Q: Which surface of the target does this binder cover? The target is a PemK-like protein from Chromatiaceae, and the binder is a nanobody.

Target sequence: MPQPCELVLLRFPFSDVKEAKLRPVLVLTRPNPQGDFIGAQITSQLHHIPQLRLSDSDFALGRLPKPSVLRPDKLFTLNKDLVVRRVGRLNHPGFVRALAAICECLGCPNDEISNEGPQ

Starting nanobody: QVQLAESGGGLVQPGGSLRLSCSASGGIGEIVIMGWYRQAPGKQRELVASIELNPSGKTNYADSVKGRFTISRDNVEKRVYLEMNNLKPEDTAVYYCNAEEIEDQYWGQGTQVTVSS

A: It covers a patch of strands bearing hydrophobic side chains, bordered by loops and studded with lysines and arginines. All structures and outcomes here come from computational predictions of the interface, not from measurements. Residues are numbered sequentially along each chain, not by an antibody scheme.

The binder's Val32 in CDR1 and Ile102 in CDR3 rest against target Leu9 and its neighbours. Also in CDR3, Glu100 and Asp104 form salt bridges with target Arg11 and Lys66, while Glu103 makes a backbone-to-backbone hydrogen bond with target Leu22. Each step mutates the best design so far, the template.

Q: What happens with E101W and E103L?

A: The pair is predicted to weaken binding. Leu103 lies against target Pro24, Pro65 and Lys66, but gives up the glutamate's hydrogen bonds to Leu22, Thr43 and Ser44, which may account for the drop. Position 101 only grazes target Leu22 with either side chain.

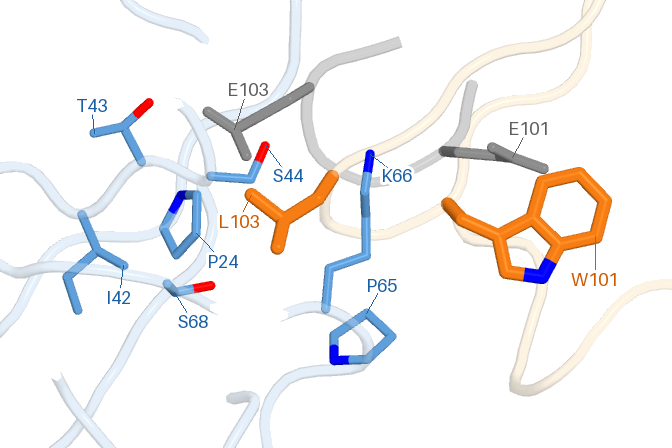
E103L and E101W near target Pro24, Thr43 and Ser44, with old side chains gray, new ones orange and target residues blue. Throughout, dashed lines are the polar contacts of just the one model drawn; some don't hold up in repeat predictions, and the text doesn't count them.

Q: And I102Q with E103S?

A: This variant ranks far lower, and the model cannot place it reliably. Ile102 sits against target Leu9, Pro24 and Pro65, a nonpolar spot that probably suits glutamine poorly. Serine may also be too short to reproduce Glu103's side-chain bonds.

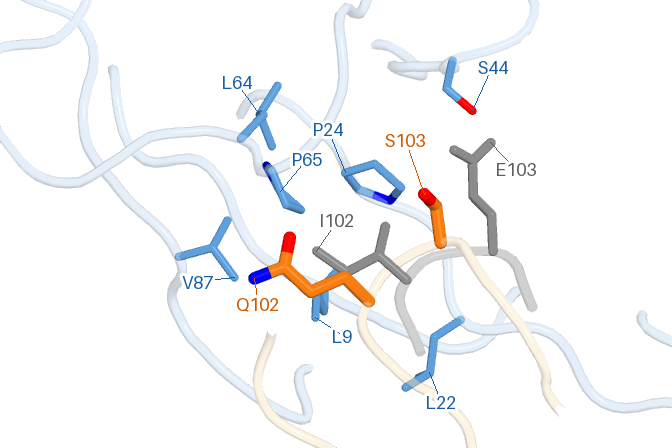
I102Q and E103S with target Leu9, Pro24, Ser44 and Pro65.

Q: How do E52D and E100Y fare?

A: They are predicted to be very damaging, leaving no dependable bound structure. Tyrosine cannot replace Glu100's salt bridge to target Arg11, and shortening Glu52 could cost its contact with target Val84.

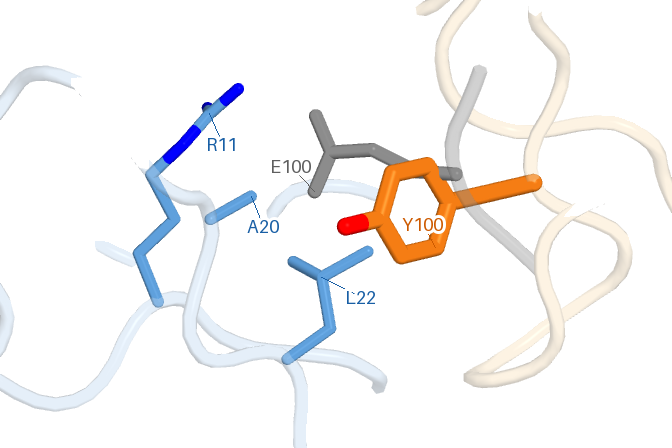
E100Y beside target Arg11, Ala20 and Leu22.

Q: What about V32F and E100R?

A: By the model, this design is much less likely to bind, and its placement is uncertain. Arg100 would bring a positive charge toward target Arg11, while phenylalanine may crowd the place where Val32 meets target Leu9 and Leu22.

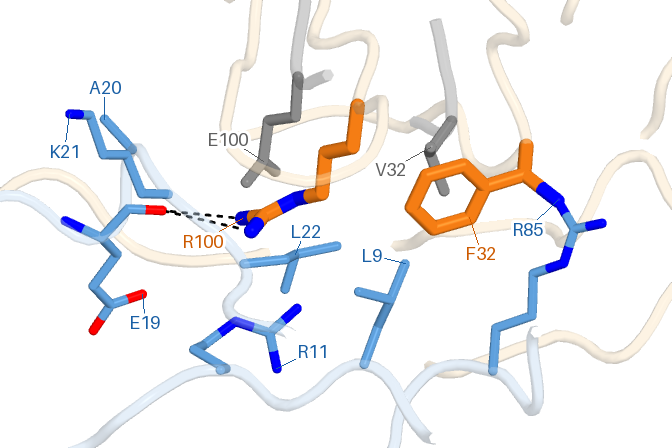
V32F and E100R with target Leu9, Arg11 and Leu22.

Q: What do V32S and I102G do?

A: They are predicted to weaken binding greatly. The new contacts are unresolved, but both mutations remove branched hydrophobic side chains, presumably uncovering the patch around target Leu9.

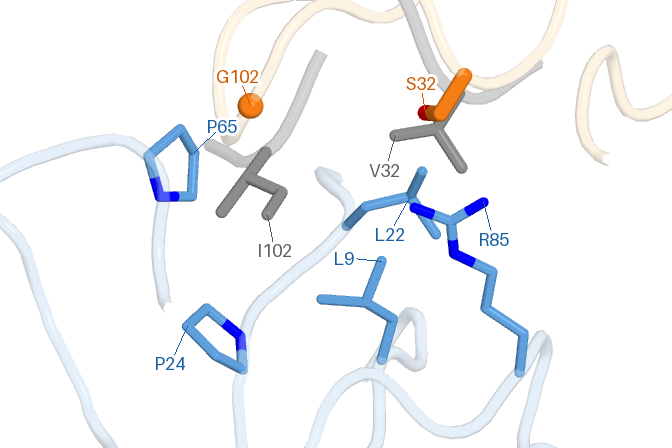
I102G and V32S, overlaid on the template's pose, near target Leu9, Leu22 and Pro24.

Q: How about E52L and Q105K?

A: This step is predicted to strengthen binding, and it becomes the template. Lys105 keeps the glutamine's hydrogen bond to the backbone of target Ala20 and adds one to Val17; a long, flexible amine is well suited to reaching loop carbonyls. Leu52 makes less contact with target Val84 than glutamate does, and binder Ile33 eases away from target Leu22. The added bond is a plausible cause, though neither mutation is tested alone.

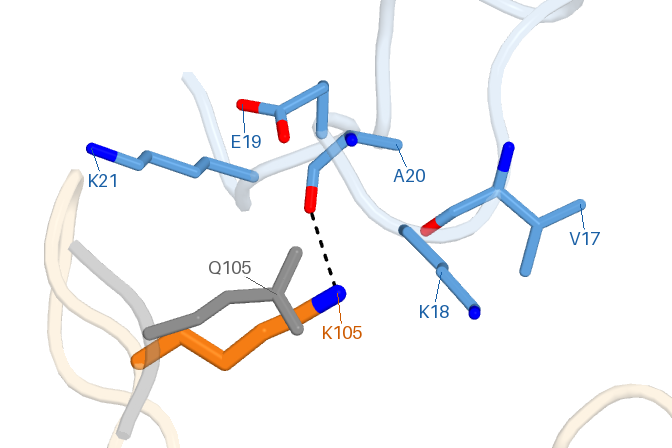
Q105K beside the target loop around Val17, Lys18 and Ala20.

Q: What comes of E30Y and D104W?

A: A much weaker binder is expected, with no trustworthy pose. In the template, Glu30 pairs with target Arg85 and Asp104 with target Lys66. Neutral aromatic rings can preserve neither salt bridge.

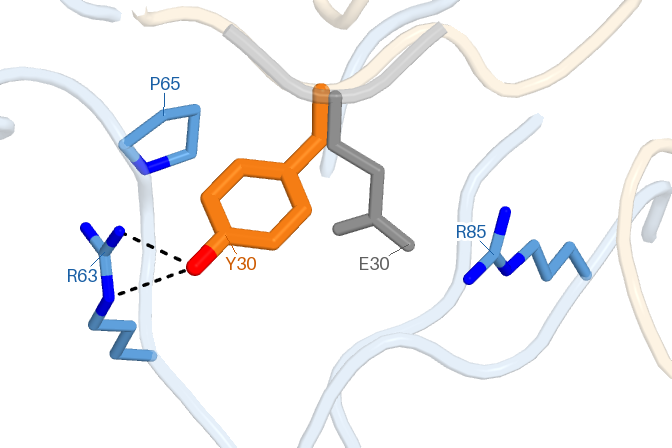
E30Y with target Arg63, Pro65 and Arg85.

Q: And I33L with E101D?

A: The design ranks lower. Both positions only skim the target before and after, so their own contacts explain little. Binder Lys105 now lies near target Arg11, which may add repulsion.

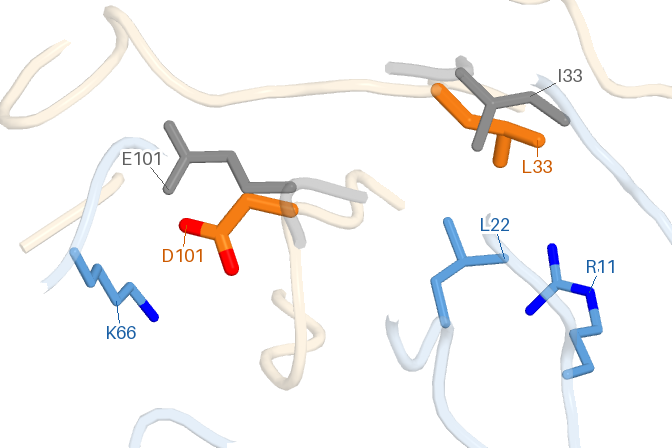
I33L and E101D near target Arg11, Leu22 and Lys66.

Q: What is the effect of E103T and D104E?

A: Binding is predicted to weaken sharply, and no reliable arrangement emerges. Short, branched threonine may miss Glu103's bonds to target Thr43 and Ser44. Glu104 keeps the charge that attracts target Lys66, but changes its reach.

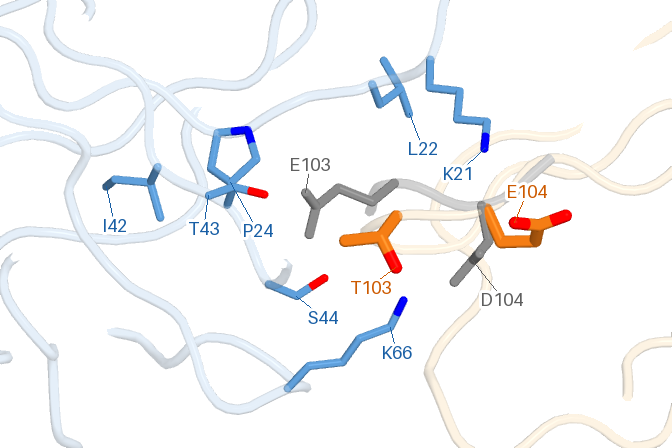
E103T and D104E, overlaid on the template's pose, with target Thr43, Ser44 and Lys66.

Q: What about E100D and E103Y?

A: Together they are predicted to be advantageous, and both enter the template. Asp100 retains the salt bridge to target Arg11 and the contact with Leu22. Tyr103 keeps the backbone bond to target Leu22 and trades hydrogen bonds with Thr43 and Ser44 for one with Ser68. Its packing extends beyond target Pro24 and Thr43 to Ser44, Pro65 and Lys66, suggesting that a broad ring with a polar tip suits this partly polar site.

In the binder's framework, Tyr37 now meets target Val17, and Arg45 leans on target Lys18 despite their like charges. The credit belongs to the pair of mutations.

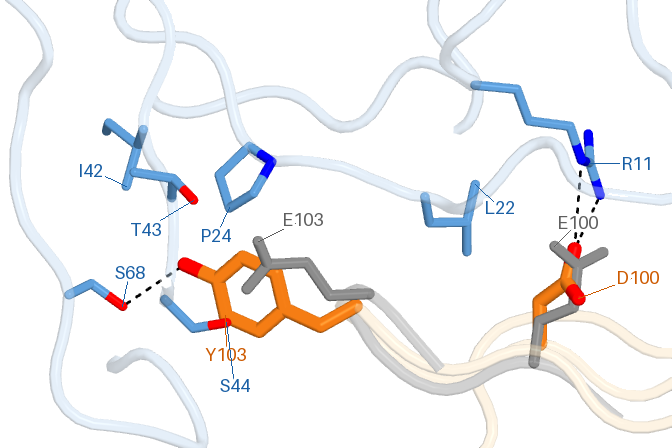
E103Y and E100D with target Arg11, Leu22, Pro24 and Ser68.

Q: How do L52I and E101D turn out?

A: They rank far below the template. Residue 52 shifts from target Arg85 to Val84, while residue 101 still just brushes target Leu22. The likelier harm is indirect: Asp100 loses its salt bridge to target Arg11 and Tyr103 its backbone bond to target Leu22, although binder Ile33 regains packing there.

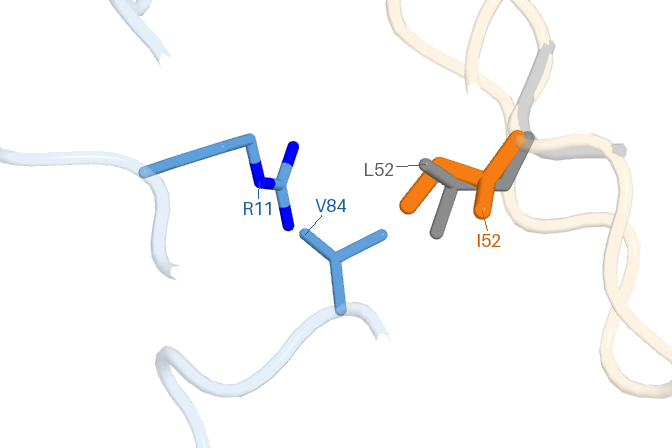
L52I near target Arg11 and Val84, with the template overlaid on the variant's pose.

Q: And I33Y with K105D?

A: The model makes binding far less likely and settles on no clear pose. Lys105 lies along target Lys18, Ala20 and Lys21 and bonds to Ala20's backbone. Aspartate might seem a good match for those lysines, but it lacks both the reach and the donor group. Tyrosine also adds considerable bulk at binder position 33.

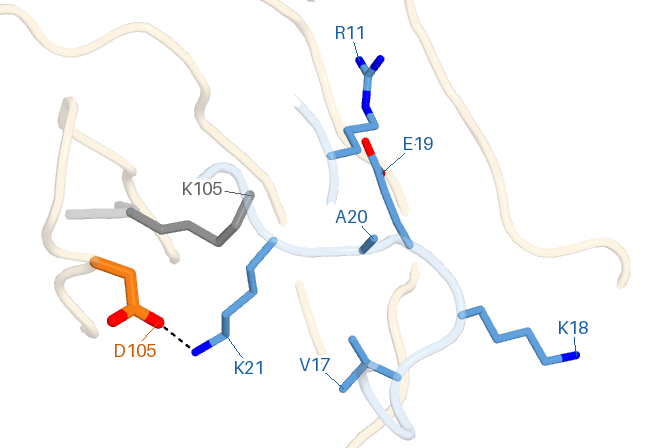
K105D with target Arg11, Lys18, Ala20 and Lys21.

Q: What do V32I and Y103H give?

A: They give what is expected to be a much weaker binder. Ile32 touches the same target residues as valine. His103 preserves the bonds to target Leu22 and Ser68 but loses packing against Pro65 and Lys66, hinting that the ring's coverage matters alongside its hydrogen bonds.

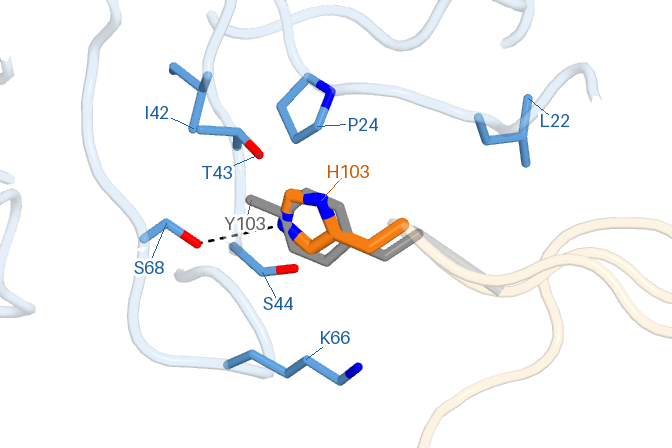
Y103H among target Leu22, Pro24, Lys66 and Ser68.

Q: How about Y103F and K105R?

A: This step is predicted to weaken binding. Phe103 packs like tyrosine but has no hydroxyl for target Ser68. Arg105 bonds to the backbone of target Val17 instead of Ala20, and gives up the lysine's packing along that loop. Either loss could be responsible.

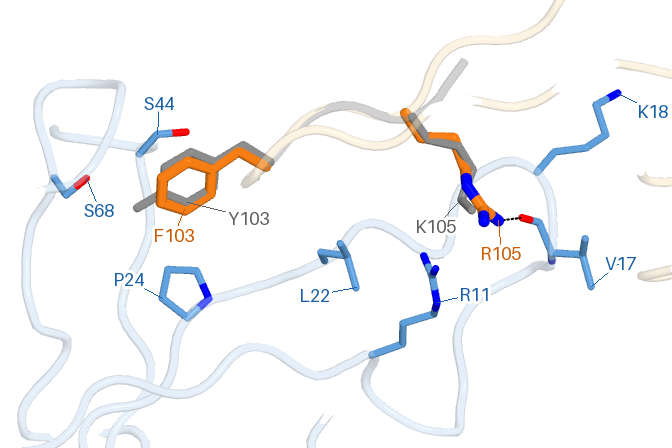
Y103F and K105R with target Val17, Leu22, Pro24 and Ser68.

Q: What happens with E30Q and I33L?

A: The variant ranks much lower and cannot be positioned with confidence. In this template Glu30 has no consistent target partner and Ile33 makes only glancing contact, so the contacts do not explain the result.

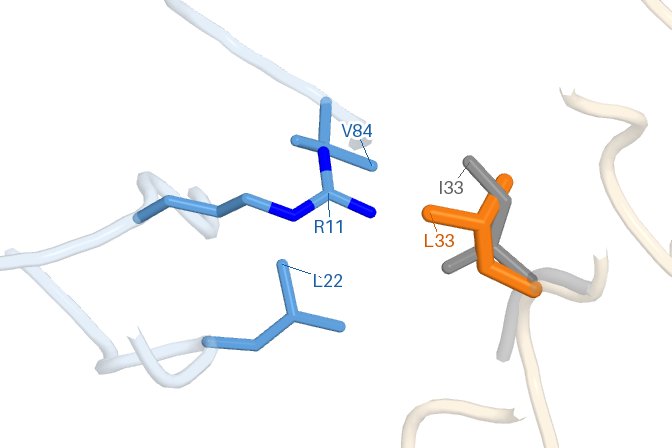
I33L, overlaid on the template's pose, near target Arg11, Leu22 and Val84.

Q: And Y103V with K105F?

A: These mutations are predicted to be severely damaging, with the bound geometry left uncertain. Valine probably cannot fill the tyrosine's site or reach target Ser68, and phenylalanine has no amine to offer the target backbone at Ala20.

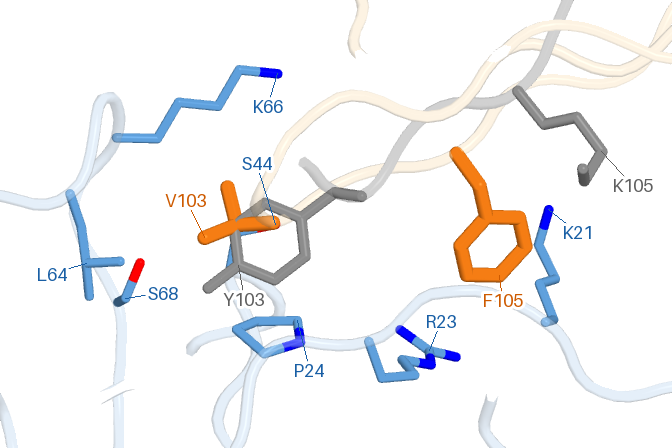
Y103V and K105F with target Lys21, Pro24, Lys66 and Ser68.

Q: What is the result of D100E and Y103D?

A: Predicted binding is far weaker. Glu100 maintains the salt bridge to target Arg11. Asp103 keeps the backbone bond to target Leu22 and even gains a salt bridge to Arg23 and hydrogen bonds to Ser44. These apparently fail to make up for the ring's packing and its bond to target Ser68.

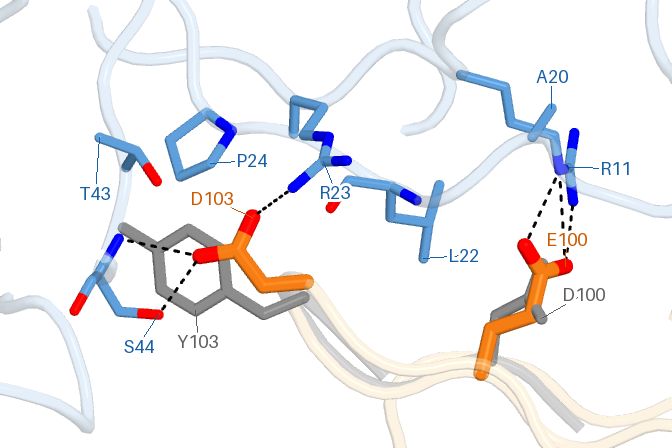
Y103D and D100E with target Arg11, Leu22, Arg23 and Ser44.

Q: How do D100A and D104A fare?

A: By the model, the design is much less likely to bind, and it finds no convincing fit. The alanines remove the partners of target Arg11 and Lys66 at once, suggesting that at least one of these salt bridges matters.

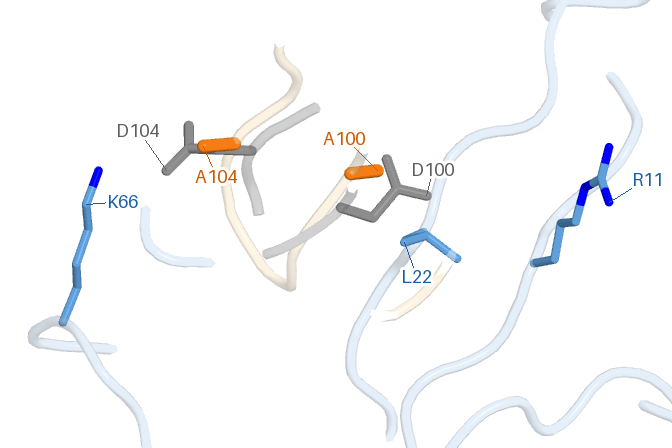
D100A and D104A beside target Arg11, Leu22 and Lys66.

Q: What about V32G and D100Y?

A: The pair ranks lower. Gly32 loses valine's packing against target Leu9, Leu22 and Arg85. Tyr100 forfeits the salt bridge to target Arg11, but rests on Lys21 and Leu22 and bonds to Leu22's backbone. The binder shifts, its Ile33 and Tyr37 engaging target Ala20 as its framework leaves target Val17 and Lys18. The new contacts may partly offset the losses.

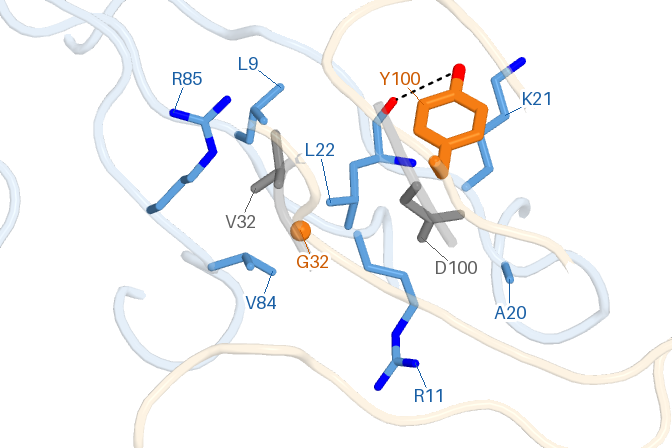
D100Y and V32G with target Leu9, Arg11, Lys21 and Leu22.

Q: Which design ranks highest overall?

A: The one carrying E52L, E100D, E103Y and Q105K. It ranks far above the start, and its predicted interface is moderately confident.

Its sequence is: QVQLAESGGGLVQPGGSLRLSCSASGGIGEIVIMGWYRQAPGKQRELVASILLNPSGKTNYADSVKGRFTISRDNVEKRVYLEMNNLKPEDTAVYYCNADEIYDKYWGQGTQVTVSS

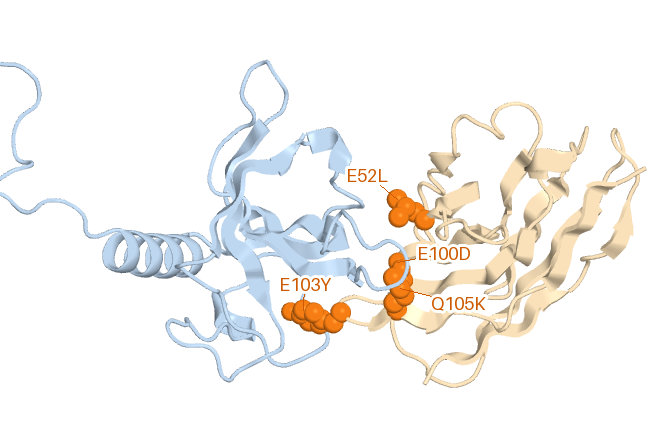
The whole final complex, with the target pale blue, the binder pale orange and side chains that differ from the start as orange spheres.

Q: So what does this target want from a binder?

A: The predictions favor an interface carried mainly by CDR3, though paired mutations make each preference an inference. At binder position 103 they favor tyrosine, which pairs with the backbone of target Leu22, covers Pro24, Pro65 and Lys66, and bonds to Ser68. Around it they favor aspartates at 100 and 104 for target Arg11 and Lys66, and lysine at 105 for the target backbone at Ala20. Medium-sized hydrophobic side chains complete the surface, with Val32 and Ile102 over target Leu9, and Leu52 against target Arg85.

They argue against shrinking the ring at 103, removing those acids, or making 32 and 102 tiny or polar. Even conservative changes at lightly contacting binder positions such as 33 and 101 deserve caution, since every variant that includes one ranks lower.